# Designing a minibinder for an archaeal glycine cleavage H protein

The target is the probable glycine cleavage system H protein of Candidatus Methanomassiliicoccus intestinalis.

Target sequence: MADGNEVRDDRYYSKTHEWILIEGDTAKIGMTDYAQEQMSELVYAELPAVGKKYQQGDLFGQVESIKTVAAVNCPADCEVMEINSEIMNDPLIINQSPYDKGWFAVVKIDKPDLSNLLNPEEYRKHIGL

The site spans strands, loops and a helical stretch of the target. V43, Y44, I66 and L92 offer nonpolar surface, E41, E64 and D90 carry negative charge, and the region around M88 and N89 offers hydrogen-bond partners.

The starting binder has 63 residues: DEEEEARKARLIYALYNLEERLKKTDPELAEEFLRRIDRFAADPDVTIEELADLVEELLRYVR

In silico complex, binder last:
Amino acid sequence: MADGNEVRDDRYYSKTHEWILIEGDTAKIGMTDYAQEQMSELVYAELPAVGKKYQQGDLFGQVESIKTVAAVNCPADCEVMEINSEIMNDPLIINQSPYDKGWFAVVKIDKPDLSNLLNPEEYRKHIGL
Amino acid sequence: DEEEEARKARLIYALYNLEERLKKTDPELAEEFLRRIDRFAADPDVTIEELADLVEELLRYVR
């Protein structure tokens, strides 16, 4: 069970608590352990559209708890190749496994602009670790 | 209003998903919740508070 303090060393992060795991010309995108802990139990997730292109900073999706709704912002220019339909049916997966089972989308990328993203150490400092 | 009705719909969707999760571990309790969810889903006067309270109750069993 995620406790809000885990930061993976294999991916980049946005200041708005999205992660992007780059694997060649594709990547996975999701929300961080910190973000899921701040939200508490998630009851709804809206994912991006397969085949749609997004720019860094665009509204990519949203998540909802009983108390609040949070935007999921696109961390890099991309085209959506696949979504994780399992989290739409069971958003608690995001709380339980934000970095592994709780991914939102697989995207195609081309030379992403990493200068606006945080590496793991920078992200740890961003969330006060 | 339209935003309130949309939020009710999302909470009802959440209730059915949580019931389905509970069904895998406690099908008899899940059926009791299903009857309550069905009653709320059919009630045009159901409130956000009533739906949120039921979500909180159901979460206790699926956490």

It meets the target through R7, R10, Y13, A14, N17 and R21 on helix 1, V55, E56 and L59 on helix 3, and the terminal R63. Every structure and binding outcome here comes from computation, and none from measurement. Each design is compared with the parent sequence, meaning the best one up to that point.

## 1. R10→H

Suppose the binder takes R10→H in helix 1. Is that an upgrade for binding?

Yes, a predicted upgrade. Arginine lies against the target's Y44 and E64, forming a salt bridge with the latter. Histidine keeps both neighbours and hydrogen-bonds to E64 instead. Its compact ring may fit beside Y44 well enough to outweigh the lost charge pair. H10 is carried forward.

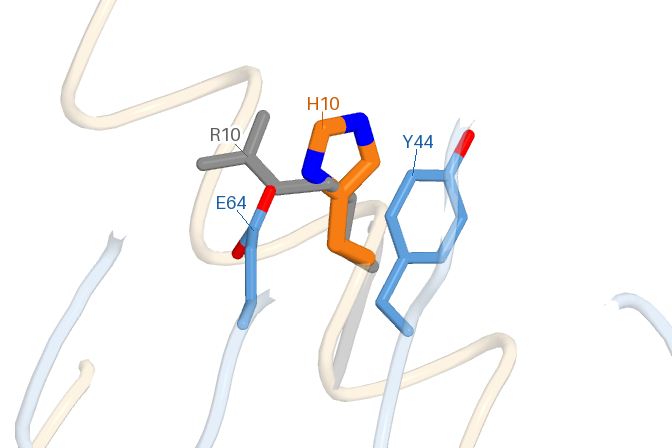
R10→H beside target Y44 and E64, with the old side chain gray, the new one orange and target residues blue. Dashes in these pictures mark polar contacts in a single prediction; the text counts only contacts that most of the models share.

## 2. N17→G

Following N17→G in helix 1, how does the binder compare with the parent sequence?

It is predicted to bind comparably. In this parent, asparagine only grazes target M88 and N89, and glycine grazes N89. Hydrogen bonds appear from binder Y13 to target N89 and from binder R21 to target Q96, perhaps offsetting the missing side chain. N17 stays.

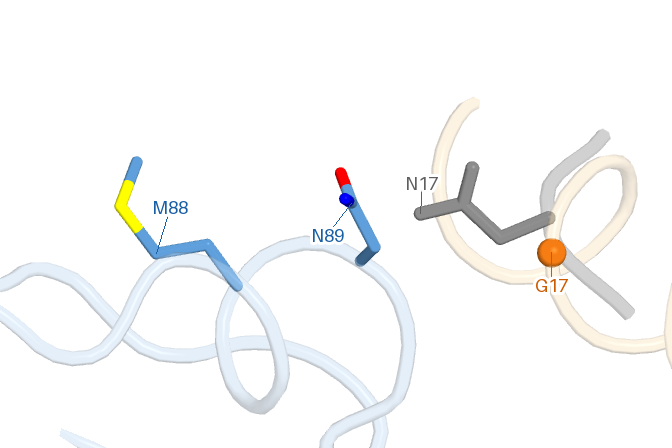
N17→G with target M88 and N89.

## 3. R21→K

Is R21→K, in helix 1, positive, negative or null for affinity?

Positive, by the prediction. Either side chain rests against target D90 and forms a salt bridge with it. Elsewhere, binder N17 gains a hydrogen bond to the backbone of target M88, and binder V55 meets target V43. Lysine's smaller tip may let the helices settle while preserving the charge pair. K21 joins the parent sequence.

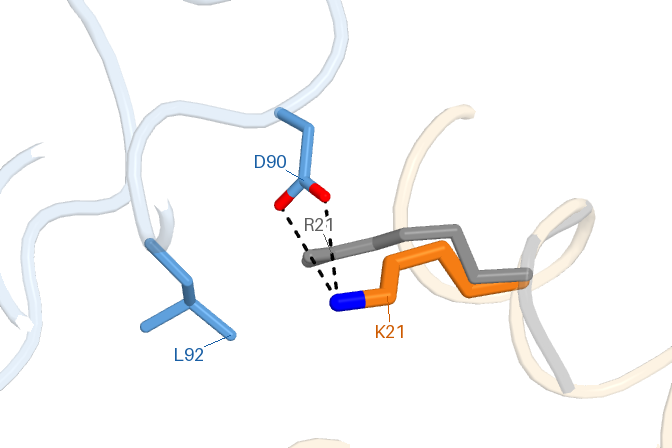
R21→K near target D90 and L92.

## 4. L59→Q

Is L59→Q, in helix 3, a neutral mutation as far as binding goes?

No, it is predicted to be detrimental. Leucine fits against target E41, I66 and L92, whereas glutamine only brushes E41, V43 and I66. Binder V55 also loses its contact with target V43. A polar amide seems a poor substitute on this largely nonpolar patch, and L59 is retained.

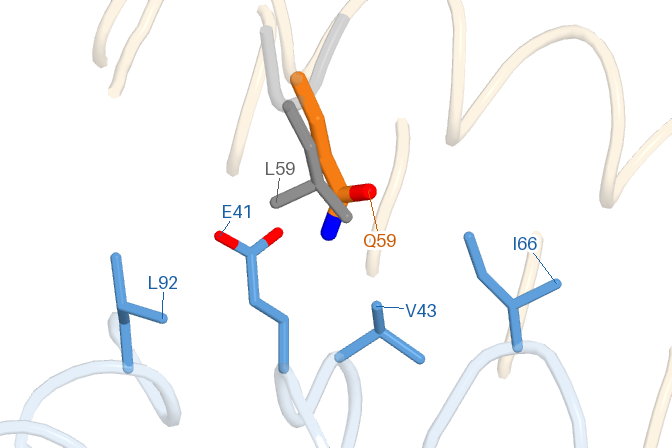
L59→Q among target E41, V43, I66 and L92.

## 5. R7→K and L18→E

Do R7→K and L18→E, both in helix 1, leave binding better or worse?

Far worse in the prediction, which cannot place the binder reliably. In the parent, R7 forms a salt bridge with target E64, hydrogen-bonds to the backbone of target S65 and I66, and touches target V69. Binder L18 has no consistent target contact. Lysine may be unable to reproduce arginine's network, or glutamate may disrupt a nonpolar environment, but this design cannot separate the two. Neither is kept.

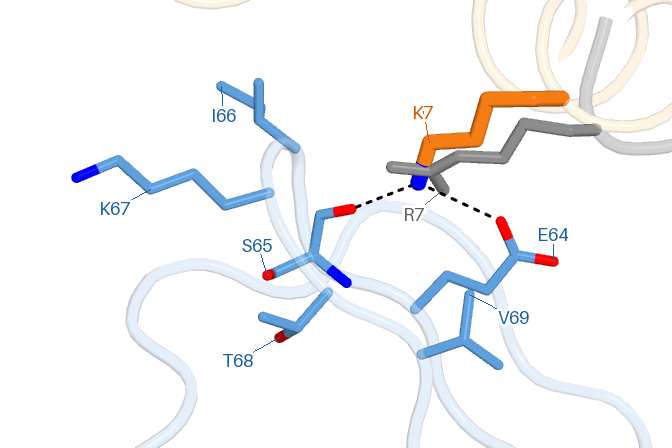
R7→K with target E64, S65, I66 and V69.

## 6. R63→F

Does R63→F, at the binder's tail, help or hurt?

It hurts predicted binding. Phenylalanine still touches target E41 and reaches target L92 and N95, but gives up arginine's salt bridge to E41. Binder Y13 and N17 gain hydrogen bonds to the backbone of target M88 and N89, respectively. The charge pair appears to be worth more than these additions, and R63 stays.

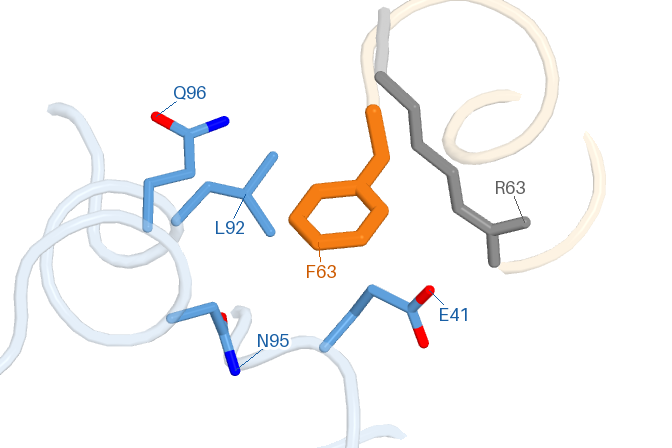
R63→F near target E41, L92, N95 and Q96.

## 7. L11→Q

Suppose helix 1 receives L11→Q. Would that be an upgrade?

No, a predicted downgrade. Leucine skims target V43 and glutamine skims target I66, so direct contacts explain little. Binder N17 does lose its hydrogen bond to the backbone of target M88, suggesting that the polar replacement shifts how the helix sits. The parent keeps L11.

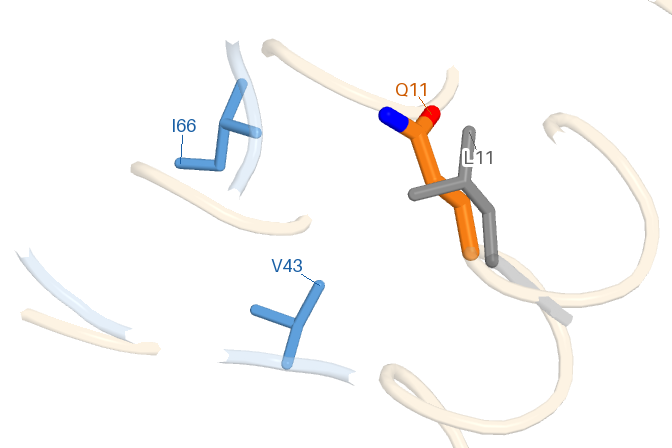
L11→Q beside target V43 and I66.

## 8. H10→N

After H10→N, how does binding compare with that of the parent sequence?

It is predicted to be far worse. In this parent, histidine lies against target Y44 and E64 and hydrogen-bonds to both. Asparagine touches both but bonds only to E64, and binder N17 loses contact with target N89. An E64 hydrogen bond alone seems insufficient, which points to a role for the ring beside Y44. H10 remains.

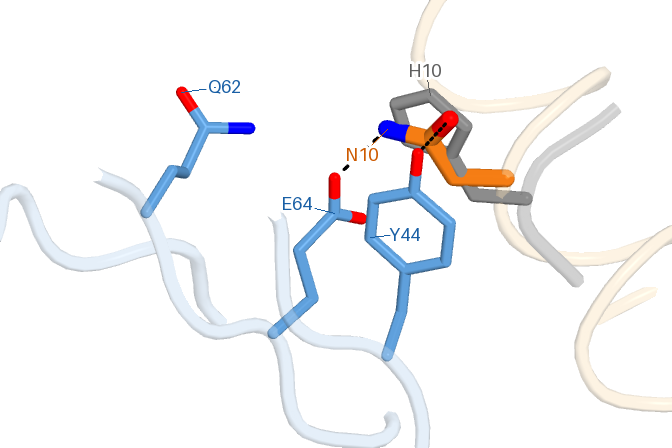
H10→N with target Y44, Q62 and E64.

## 9. R63→K

Would you rate R63→K as positive, negative or null for affinity?

Most likely null, according to the prediction. Lysine reproduces arginine's contact and salt bridge with target E41. Taken with the phenylalanine result, this suggests that the tail needs a positive charge more than a particular shape. The parent sequence keeps R63.

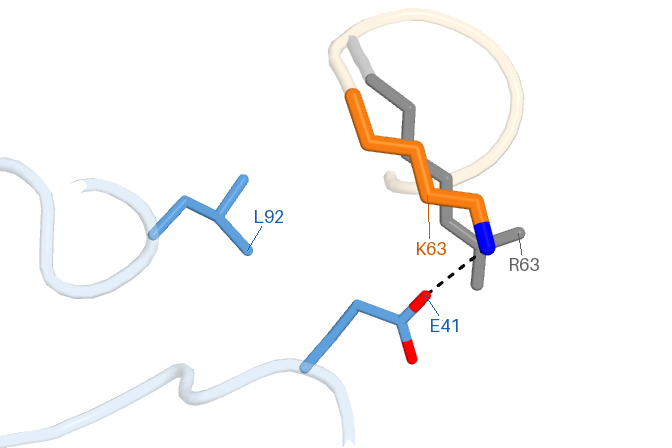
R63→K near target E41 and L92.

## 10. A14→G and V55→I

Is the combination of A14→G in helix 1 and V55→I in helix 3 neutral for binding?

No, it is predicted to be beneficial. Glycine gives up most of alanine's contact with target V43, while isoleucine, like valine, covers target V43 and I66. Binder A52 now touches I66, and binder L59 ceases to. Shrinking one side chain and enlarging the other may improve the fit around V43, though neither mutation can be credited alone. Both are carried forward.

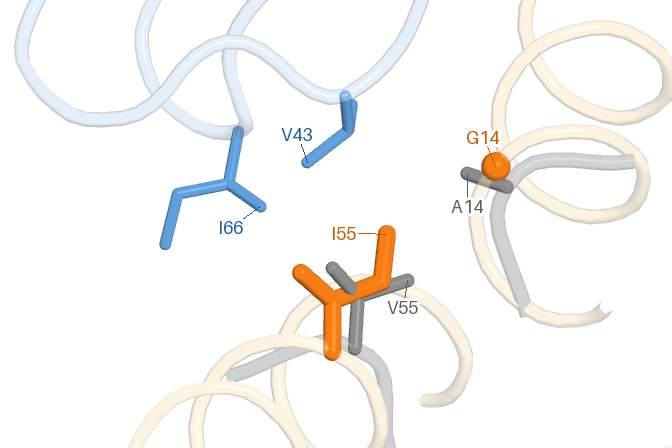
A14→G and V55→I with target V43 and I66.

## 11. K21→N

Does K21→N leave the binder binding better or worse than the parent sequence?

Worse, as modelled. Lysine reaches target D90 and forms a salt bridge, while the shorter, uncharged asparagine makes only glancing contact with target N89 and D90. Reach and positive charge probably both matter here. K21 is retained.

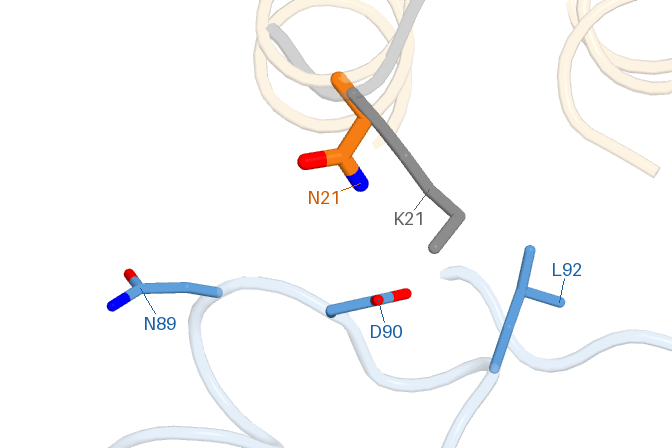
K21→N near target N89, D90 and L92.

## 12. H10→R

Does H10→R, which restores the starting residue, help or hurt?

It hurts predicted binding greatly. Arginine regains the salt bridge with target E64 and still lies against target Y44, but lacks the hydrogen bond that histidine makes to Y44 in this parent. Histidine has now outperformed arginine in two sequence backgrounds, so fit seems to count for more than charge at this position. H10 stays.

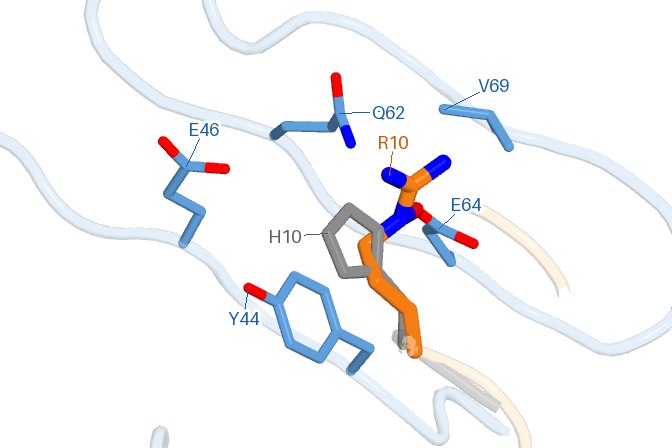
H10→R among target Y44, E46, Q62, E64 and V69.

## 13. L18→F and I55→L

Suppose L18→F in helix 1 comes together with I55→L in helix 3. Is that an upgrade?

No, a computed downgrade. Phenylalanine presses against target V43 and L92, which L18 only brushes, and L55 keeps contact with target V43 and I66. Binder Y13 gains a hydrogen bond to the backbone of target M88. However, binder A52 leaves target I66, and binder L59 trades target L92 for I66. The rearranged packing may fit less well, and either mutation could be responsible. Both are dropped.

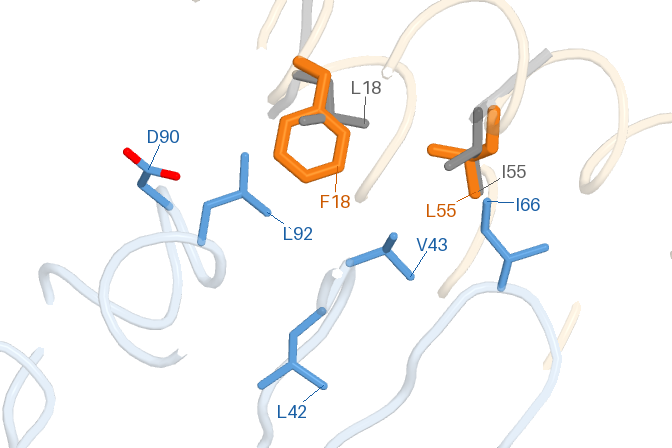
L18→F and I55→L with target V43, I66 and L92.

## 14. N17→D

With N17→D, how does the binder compare with its parent?

It is expected to bind far worse. Asparagine now rests on target N89 and hydrogen-bonds to the backbone of target M88, whereas aspartate scarcely reaches either. Its side chain cannot donate a hydrogen bond, and it brings negative charge toward an acidic site. Since glycine is tolerated in an earlier parent, the charge may be the larger problem. N17 is kept.

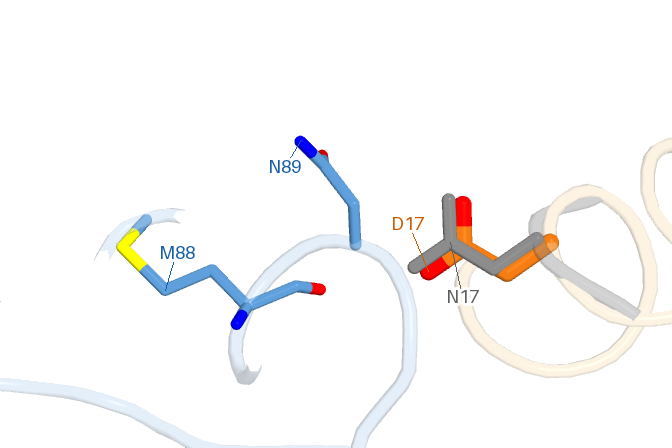
N17→D beside target M88 and N89.

## 15. Y13→H and L18→K

Are the helix 1 mutations Y13→H and L18→K together positive, negative or null for affinity?

Strongly negative in the prediction, with no dependable bound arrangement. In the parent, Y13 leans on target Y44, and L18 lightly touches target V43 and L92. Either mutation could be at fault, although this design and design 5 both put a charge at binder position 18. The parent is unchanged.

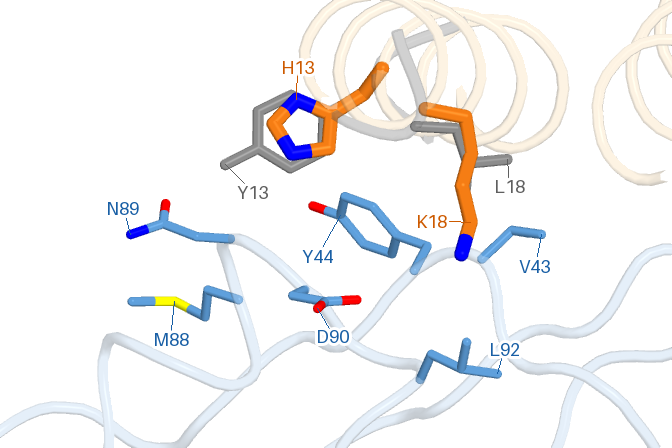
Y13→H and L18→K near target V43, Y44, M88 and L92.

## 16. Y13→K

Is Y13→K, on its own, neutral for binding?

No, it improves predicted binding. Lysine lies against target Y44 just as tyrosine does, so the contacts do not explain the gain. Possibly its hydrocarbon stem preserves the packing while its charge complements the acidic target. K13 enters the parent sequence.

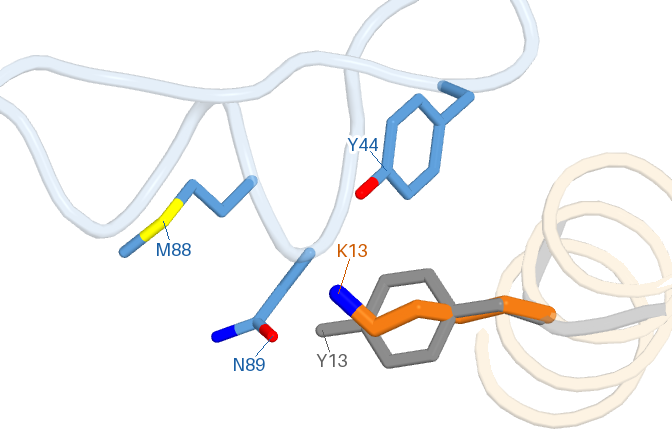
Y13→K with target Y44, M88 and N89.

## 17. E56→K

Is binding better or worse with E56→K in helix 3?

It is predicted to be worse. Both side chains touch target I66, leaving no clear cause in the contacts. Reversing the charge might disturb interactions within the binder. Added positive charge is evidently no guarantee of a gain against an acidic site, and E56 stays.

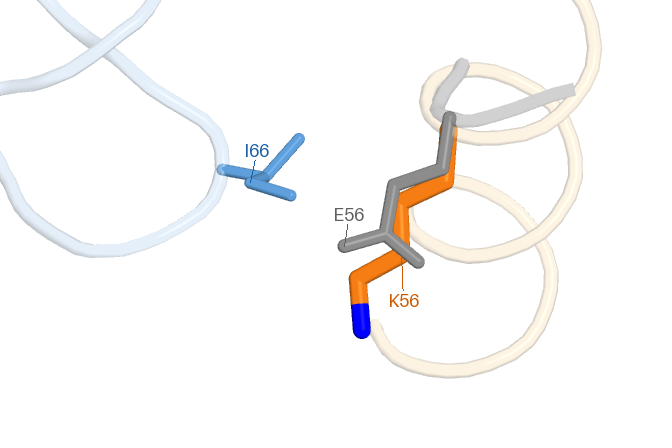
E56→K beside target I66.

## 18. K13→Q

Does K13→Q help or hurt?

Neither, as predicted binding is about equal. Glutamine keeps the contact with target Y44 without carrying a charge. That weakens the charge explanation for lysine's advantage over tyrosine and suggests that a slender, flexible side chain suits the spot. K13 remains.

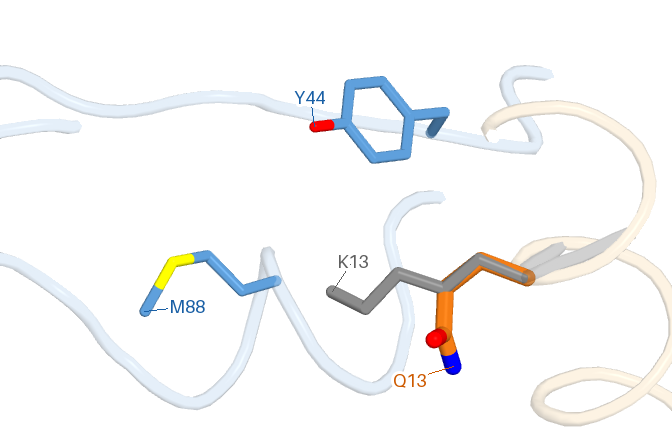
K13→Q near target Y44 and M88.

## 19. L18→R

Suppose L18→R is the only mutation. Would that be an upgrade?

No, it is a large predicted downgrade, and no trustworthy binding geometry emerges. Leucine merely grazes target L92, so lost contact is an unlikely explanation. A charge here may upset the packing of the binder's helices or sit badly near the target's nonpolar patch. This fits the paired designs containing E18 and K18, without clearing their partner mutations. L18 is kept.

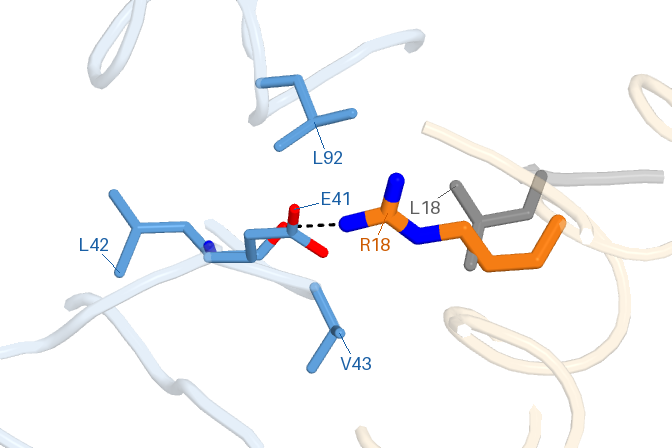
L18→R among target E41, L42, V43 and L92.

## The best design

The best design carries R10→H, Y13→K, A14→G, R21→K and V55→I. It is predicted to bind far better than the starting binder, and its interface is modelled with confidence.

Final sequence: DEEEEARKAHLIKGLYNLEEKLKKTDPELAEEFLRRIDRFAADPDVTIEELADLIEELLRYVR

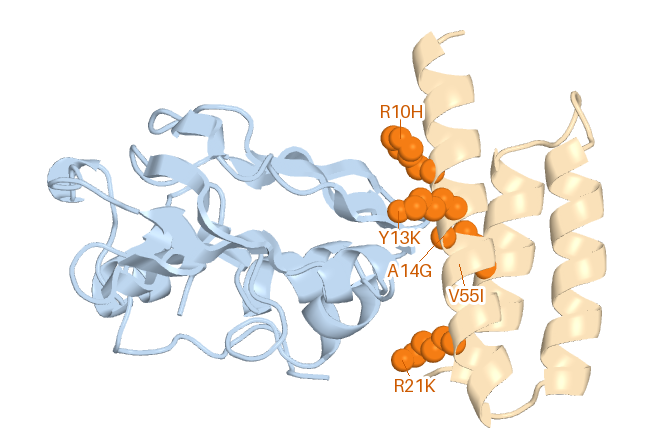
The final complex, with the target pale blue, the binder pale orange and side chains that differ from the start as orange spheres.

## What this target wants from a binder

Along helix 1, the predictions favor histidine at binder position 10 against target Y44 and E64, lysine or glutamine at 13 against Y44, and lysine at 21 paired with target D90. Binder N17 bonds to the backbone of target M88. Binder R7 links target E64 with the backbone of S65 and I66, though its contribution is never tested alone.

Along helix 3, they favor aliphatic side chains: I55, in combination with G14 on helix 1, over target V43 and I66, and L59 against target E41 and L92. Binder A52 and E56 also border I66. At position 63, arginine or lysine supplies the salt bridge to target E41.

The predictions disfavor charge at binder position 18, aspartate at 17, and arginine or asparagine at 10 most strongly. They also count against glutamine at 11 or 59, lysine at 56, and losing the positive charge at 21 or 63. Binder L11 and L18 hardly touch the target, yet the predictions favor keeping both.